User: The target is the bacterial CRISPR-associated endoribonuclease Cas2.

Target sequence: MRDLILNKYELMWMMVLFDLPVIEKKERKDATEFRKFLLDNGFSMVQYSIYTKLFSGKDACEKYYKMIHDNLPTKGKVDIITITDRQYGNIISYNAGEKRQKKQPEQFLLF

Starting nanobody, with each chain numbered sequentially: EVQLQASGGGFVQPGGSLRLSCAASGSTFALAVLGWFRQAPGKEREFVSAIKTGYRPRSYYADSVKGRFTISRDNSKNTVYLQMNSLRAEDTATYYCAPADGADGDDDYDYWGQGTQVTVSS

Predicted complex (target, then binder):
């Protein structure tokens, strides 16, 4: 039963990566507003300009693609990567001569 | 909340050098773009330099300081440095560090703090 494929309910991570200009005052304001927008909508910062959010399925992600598109800054680049929770758990991270694994949610009780 | 503390200012003769430090403390809200701004008396605050880490990291410099100032970051200490070489009288100002992607407008004035004074004079 737990191995049945219910692809519409497969946990998904949305990763938003942005590279926004910050020299001009308006550019800095726009970057701040975009970052705040992501935080206000449940994204968490993994590191500078990389924000992630866990979704209960691919359909939930579709709503957020449109919402992000409608709130894009006028300058810069925004990349969006969506991966399964399994793929997220397989991320290989190096830290000064060490390997470490990305921490995964320990339970998937409610979404 | 994040607290930013600028330090390292002082008096220096033209052609001299100073190294400013910006230490971040407080909440776990990570500061990904840290910048230096300066304000001379009677003038508006202006951008000096910023350092961006993470996705597509890079450094930014105002044209007036390119080649003379170098920004760097020590993530283990959550500290940003501004090495200022070949200082000129026109560099005299109060220097502030702030989140460069959040240091705009009146809504962000809480990031500015007291700053650190740099005086370049004969």
């Amino acid at each position: 039963m737990r191995d049945l494929i219910l692809n519409k309910y497969e946990l998904m991570w949305m990763m938003v990566l942005f590279d926004l200009p910050v020299i001009e005052k308006k550019e800095r304001k726009d970057a701040t507003e975009f970052r705040k927008f992501l935080l206000d909508n449940g994204f968490s910062m993994v590191q500078y300009s990389i924000y992630t959010k866990l979704f209960s399925g691919k359909d939930a992600c579709e709503k957020y693609y449109k919402m992000i598109h409608d709130n894009l800054p006028t300058k810069g680049k925004v990349d969006i990567i969506t991966i399964t929770d399994r793929q997220y758990g397989n991320i290989i991270s190096y830290n000064a001569g060490e390997k470490r694994q990305k921490k995964q949610p320990e339970q998937f009780l409610l979404f | 909340e994040v607290q930013l503390q600028a330090s390292g200012g002082g008096f220096v003769q033209p052609g001299g050098s100073l190294r400013l430090s910006c230490a971040a403390s407080g909440s776990t809200f990570a500061l990904a773009v840290l910048g230096w701004f300066r304000q001379a008396p009677g003038k508006e605050r202006e951008f000096v330099s910023a350092i961006k880490t993470g996705y597509r990291p890079r450094s930014y410099y105002a044209d007036s300081v390119k080649g003379r100032f170098t920004i760097s970051r020590d993530n283990s200490k959550n500290t940003v440095y501004l090495q200022m070489n070949s200082l000129r009288a026109e560099d005299t100002a109060t220097y502030y560090c702030a989140p460069a992607d959040g240091a705009d407008g009146d809504d962000d004035y809480d990031y500015w703090g007291q700053g650190t004074q740099v005086t370049v004079s004969s």

Model: Every structure and outcome here comes from a computer model of the interface, not from an experiment.

User: The first variant changes the binder's A to P at position 30, G to D at 54 and A to P at 100. The starting design has no reliable pose to read contacts from. Is binding lost?

Model: No, predicted binding improves, and this becomes the current lead. Binder D54 in CDR2 rests against target Q47 and S49, hydrogen bonding to the S49 side chain and the backbone of Y48 and S49. P100 touches target V22, while P30 makes no lasting contact. The aspartate may anchor the binder and the prolines may stiffen its loops, but their effects can't be separated.

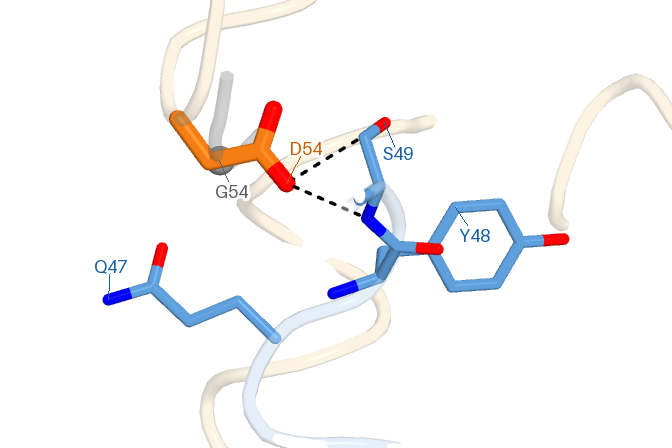
G to D at 54 beside target Q47, Y48 and S49, with the old side chain gray, the new one orange and target residues blue. Dashes in these pictures mark polar contacts in a single prediction; the text goes by what most predictions agree on, which may be fewer bonds.

User: F29 in CDR1 lies against target M45, V46 and Q47, and D54 bonds to target Y48 and S49. If I introduce F to S at 29 and D to V at 54, does binding go down?

Model: Yes, the prediction drops sharply, with no reliable pose. Valine's side chain cannot make aspartate's hydrogen bonds, a plausible cause, though position 29 changes too.

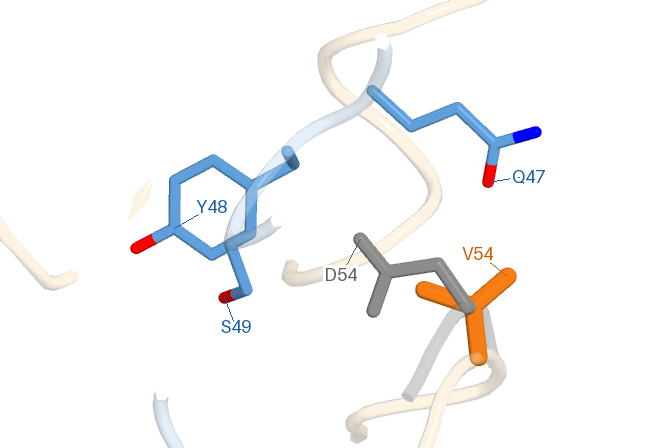
D to V at 54, with target Q47, Y48 and S49.

User: In CDR3, P99 touches target Y48 and D104 touches target K25. Is binding better with P to F at 99 and D to E at 104?

Model: No, it is predicted to be far worse, and the model cannot place the binder. Glutamate keeps the charge, so its extra length or the loss of proline's rigidity may be responsible.

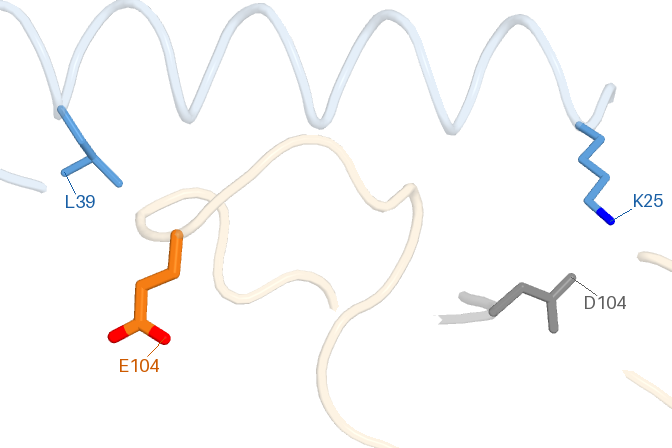
D to E at 104, with target K25 and L39.

User: F29 sits on target M45 to Q47, and P100 on target V22. Is a variant with F to Y at 29 and P to F at 100 worse than the current lead?

Model: Yes, far worse in the model, with no settled pose. The added hydroxyl may fit poorly, or phenylalanine may reshape CDR3.

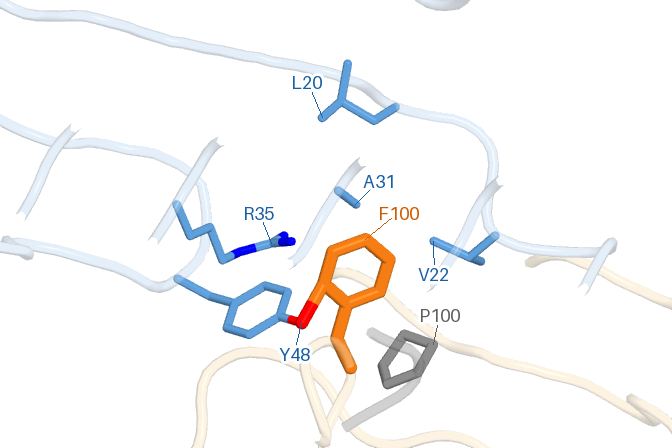
P to F at 100, with target V22, R35 and Y48.

User: Is binding lost with F to Y at 29 and P to I at 99, the residues touching target M45 to Q47 and Y48, respectively?

Model: Yes, predicted binding declines steeply and the pose is uncertain. Isoleucine is hydrophobic but lacks proline's backbone constraint. Tyrosine at 29 is also a suspect, appearing in both this variant and the previous one.

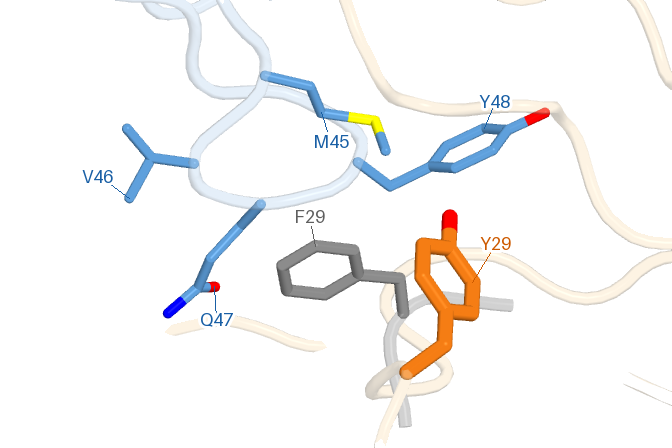
F to Y at 29, with target M45, V46 and Q47.

User: Binder Y55 covers target L17, F18 and D79, hydrogen bonding to D79. Binder D101 touches target A31, forms a salt bridge with R35 and hydrogen bonds to T32 and Y48. If I introduce Y to E at 55 and D to G at 101, does binding go down?

Model: Yes, it is expected to fall heavily, and no clear pose emerges. Glutamate would put a negative charge near target D79, and glycine cannot form the salt bridge. Either could matter.

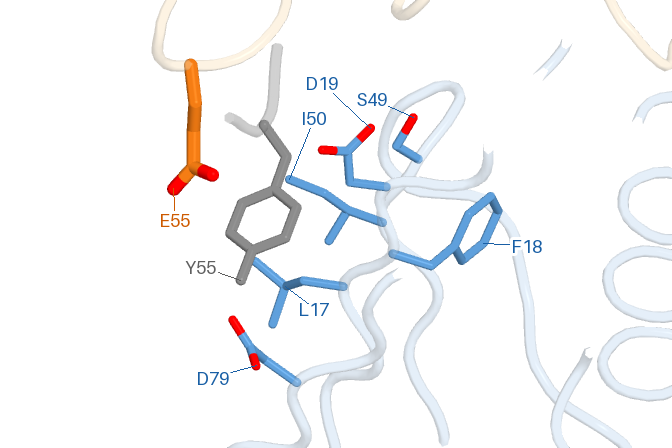
Y to E at 55, with target L17, F18 and D79.

User: D54 bonds to target Y48 and S49, and P99 touches Y48. Is binding better with D to E at 54 and P to N at 99?

Model: No, the prediction is much worse, without a dependable pose. A longer acid may fit the hydrogen bonds less well, and asparagine probably loosens CDR3.

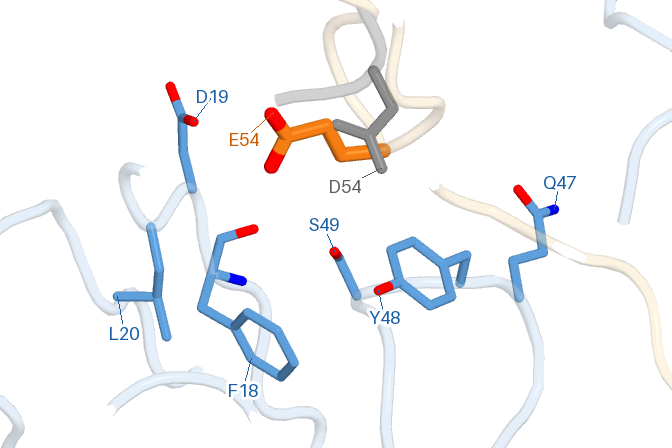
D to E at 54, with target Q47, Y48 and S49.

User: In CDR2, K52 forms a salt bridge with target D19, D54 bonds to target Y48 and S49, and Y55 to target D79. Is a variant with K to N at 52, D to S at 54 and Y to L at 55 worse than the current lead?

Model: Yes, it is modelled as far worse, with no trustworthy placement. Losing the charges and the aromatic ring together probably strips this loop of its grip.

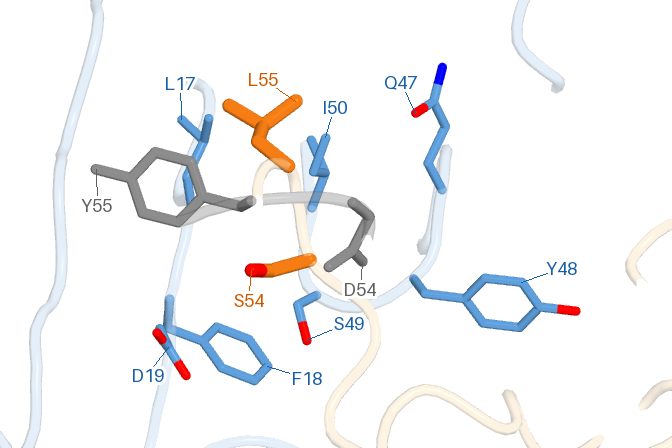
Y to L at 55 and D to S at 54, with target L17, F18, Y48 and S49.

User: Binder D104 touches target K25, and D106 only grazes target T32. Is binding lost with D to N at 104 and D to K at 106?

Model: Yes, predicted binding falls a long way and the pose is unresolved. CDR3 becomes less negative, which may suit this lysine- and arginine-rich surface poorly.

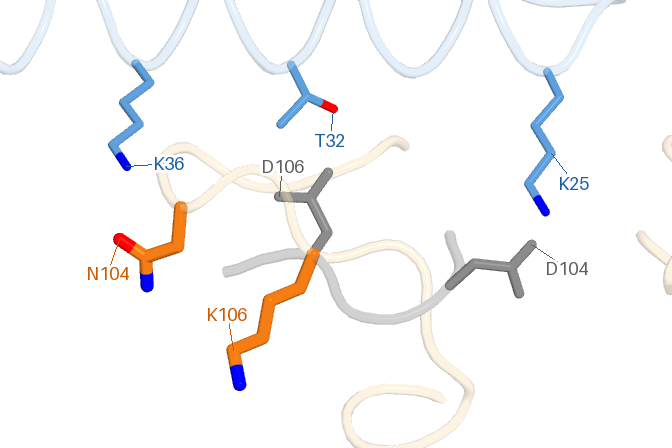
D to N at 104 and D to K at 106, with target K25, T32 and K36.

User: Y55 hydrogen bonds to target D79, and D101 pairs with target R35. If I introduce Y to F at 55 and D to K at 101, does binding go down?

Model: Yes, it drops greatly in the model, leaving no reliable pose. Phenylalanine keeps the ring but lacks the bonding hydroxyl, and lysine would likely repel R35.

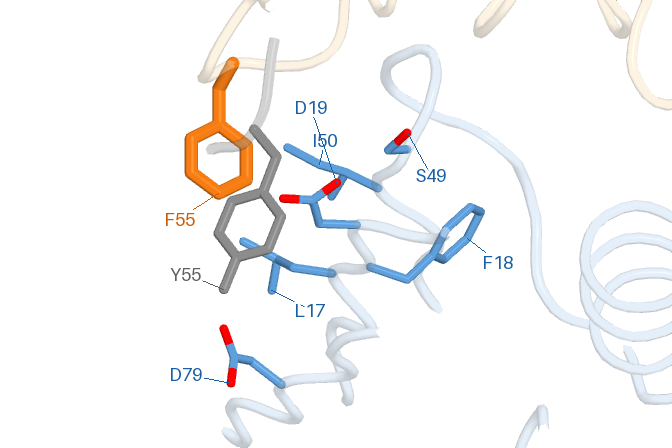
Y to F at 55, with target L17, F18 and D79.

User: F29 lies on target M45 to Q47, while A103 in CDR3 has no consistent contact. Is binding better with F to S at 29 and A to W at 103?

Model: Yes, it is predicted to be better, and this becomes the current lead. S29 makes no lasting contact, but W103 settles against target V22 and R28. Binder P100 moves from target V22 to Y48 and gains a backbone hydrogen bond to R35, and binder D104 meets target T32. K52 loses its salt bridge with target D19, and D101 leaves target A31.

Tryptophan's broad ring suits both valine and arginine, so it plausibly drives the gain. F29 proves dispensable here, casting more suspicion on the earlier valine at 54.

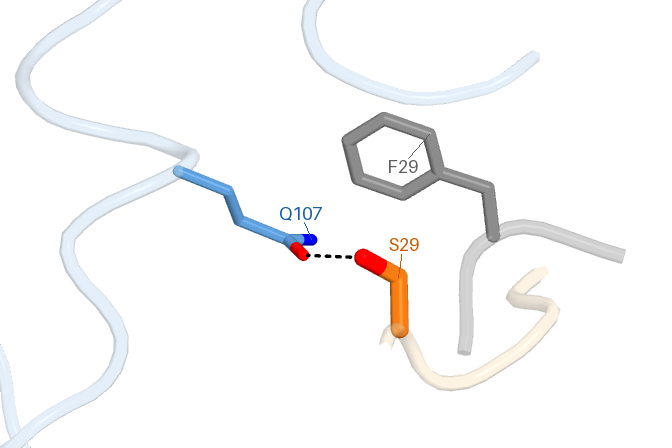
F to S at 29, with target Q107.

User: S29 has no regular contact, and R58 in CDR2 forms a salt bridge with target D19. Is a variant with S to M at 29 and R to D at 58 worse than the current lead?

Model: Yes, far worse by prediction, with no clear pose. An acid facing target D19 probably turns attraction into repulsion, though methionine may contribute.

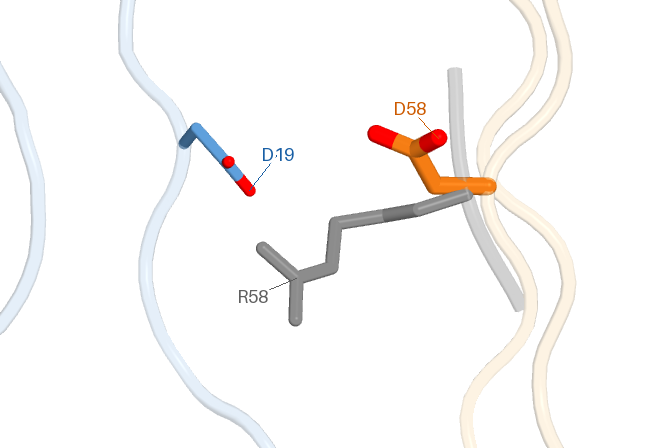
R to D at 58, with target D19.

User: D54 bonds to target Y48 and S49, Y55 to target D79, and D104 touches target T32. Is binding lost with D to P at 54, Y to G at 55 and D to E at 104?

Model: Yes, computed binding declines severely, and the binder has no settled position. Proline and glycine remove the tip of CDR2's bonding side chains and may distort its turn.

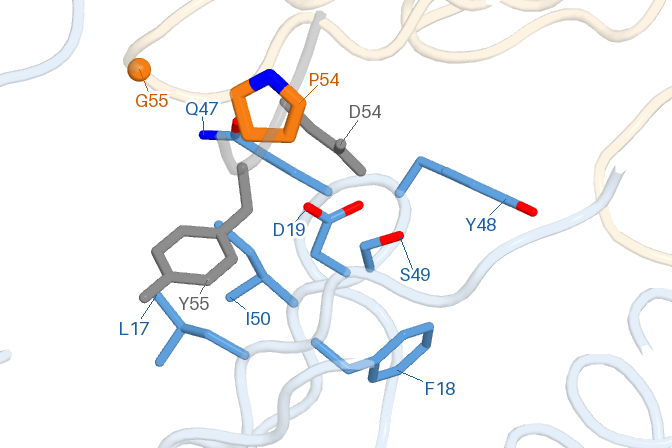
D to P at 54 and Y to G at 55, with target L17, F18, Y48 and S49.

User: In CDR1, L31 brushes target Y48 and A32 sits against target Q47. If I introduce L to T at 31 and A to W at 32, does binding go down?

Model: Yes, the prediction drops sharply and gives no dependable pose. Tryptophan may be too large for alanine's space, although threonine could also disturb the loop.

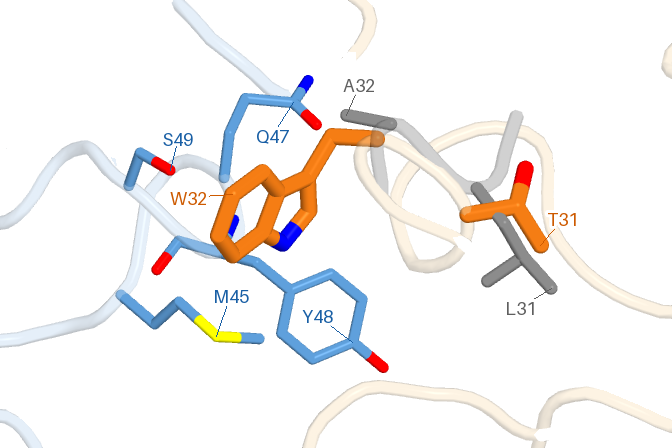
A to W at 32 and L to T at 31, with target Q47 and Y48.

User: D54 bonds to target Y48 and S49, R58 pairs with target D19, and D101 hydrogen bonds to Y48. Is binding better with D to E at 54, R to H at 58 and D to S at 101?

Model: No, it is predicted to be worse, though a pose survives. E54 keeps the bonds to target S49 but loses Q47 and Y48. H58 has no stable contact, S101 just brushes target R35, and binder R56 now touches target K77. These thinner polar contacts probably explain the decline.

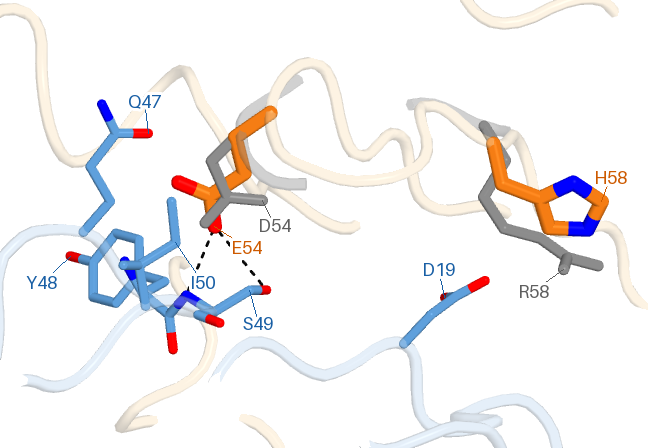
D to E at 54 and R to H at 58, with target D19, Y48 and S49.

User: Binder R56 touches target D19 and forms a salt bridge with D79, but sits near the positive K77. Binder D107 has no lasting contact. Is a variant with R to G at 56 and D to G at 107 worse than the current lead?

Model: No, it is equivalent in the model, and the lead stays. G56 only grazes target D19, G107 makes no steady contact, and binder K52 goes from touching D19 to forming a salt bridge with it. That bridge and relief from K77's repulsion may offset the lost pairing.

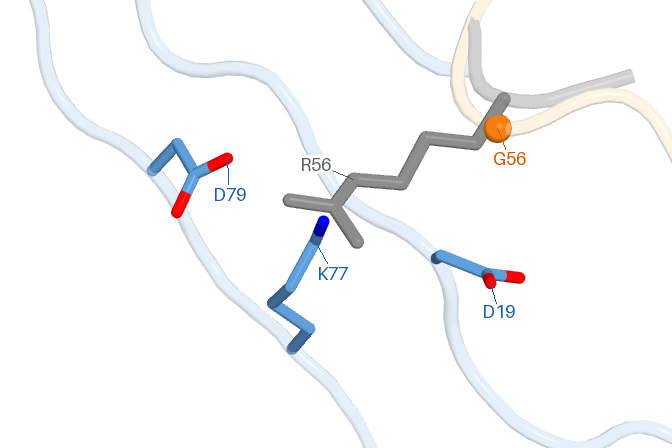
R to G at 56, with target D19, K77 and D79.

User: V33 in CDR1 rests on target Y48, and G102 in CDR3 has no consistent contact. Is binding lost with V to L at 33 and G to L at 102?

Model: No, predicted binding improves greatly, making this the current lead. L33 still rests on target Y48, and L102 has no steady contact. Binder K52 shifts onto Y48, giving up its contact with target D19 and its hydrogen bonds to F18 and S49. Leucine's reach may suit the ring better, or L102 may steady CDR3, but the contacts don't explain so large a gain.

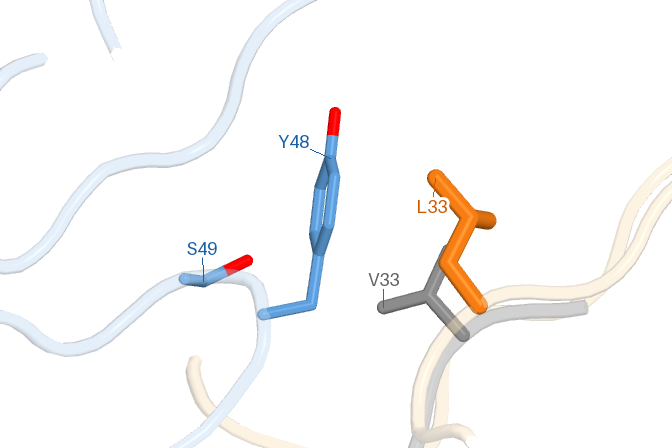
V to L at 33, with target Y48 and S49.

User: L33 lies on target Y48, and D104 on target K29 and T32. If I introduce L to I at 33 and D to Y at 104, does binding go down?

Model: Yes, it is expected to fall steeply. I33 leaves target Y48 and only skims V22, Y104 moves onto Y48, and binder Y60 loses its hydrogen bond to the backbone of target L20. Isoleucine's branching or tyrosine's bulk may rearrange the packing around Y48.

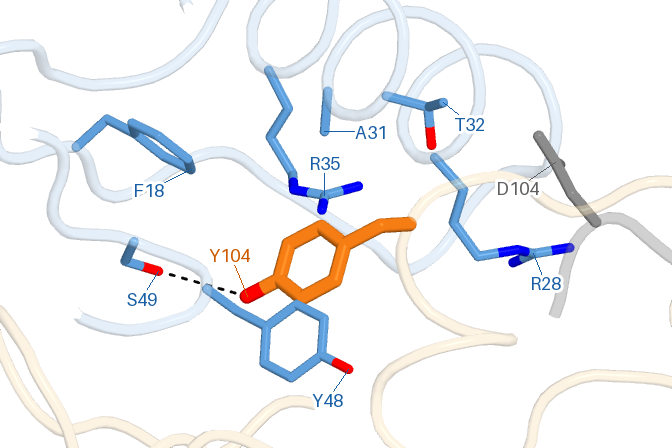
D to Y at 104, with target R28, T32, R35 and Y48.

User: Which design is best overall, and what does this target want?

Model: The best is the variant that adds L33 and L102. It also carries S29, P30, D54, P100 and W103, and is predicted to bind far better than the start, with a confidently modelled interface.

Final sequence: EVQLQASGGGFVQPGGSLRLSCAASGSTSPLALLGWFRQAPGKEREFVSAIKTDYRPRSYYADSVKGRFTISRDNSKNTVYLQMNSLRAEDTATYYCAPPDLWDGDDDYDYWGQGTQVTVSS

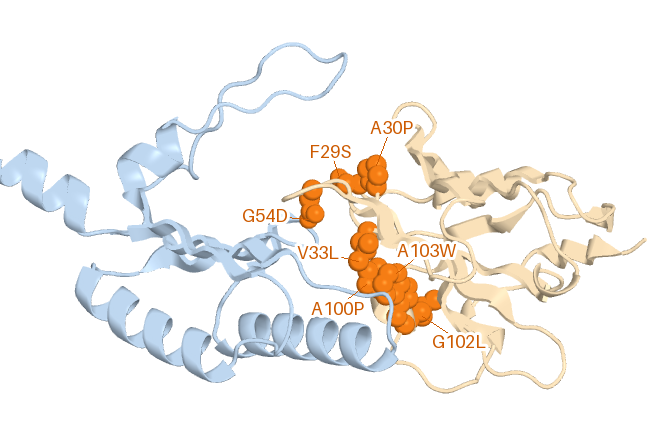
The final complex, with the target pale blue, the binder pale orange and side chains that differ from the start as orange spheres.

Because changes come in groups, individual roles remain inferences. The predictions favor a CDR2 with a short acid at 54 bonding to target Y48 and S49, tyrosine at 55 covering target L17, F18 and I50 and bonding to D79, and arginine at 58 pairing with target D19. Binder R56 looks replaceable.

They also favor surrounding target Y48 with binder L33, K52 and P100, and laying a large aromatic at 103 against target V22 and R28. Aspartates at 101 and 104 suit the basic helix, meeting target R35 and K29, respectively. The framework helps too, with F37 on target R28, F47 on I23, and Y60 on L20, V22 and I23.

The predictions argue against reversing the charge at binder positions 58, 101 or 106, replacing the prolines at 99 and 100, or crowding position 32. Even conservative changes, such as glutamate at 54 or 104, phenylalanine at 55 and isoleucine at 33, appear only in variants predicted to bind worse.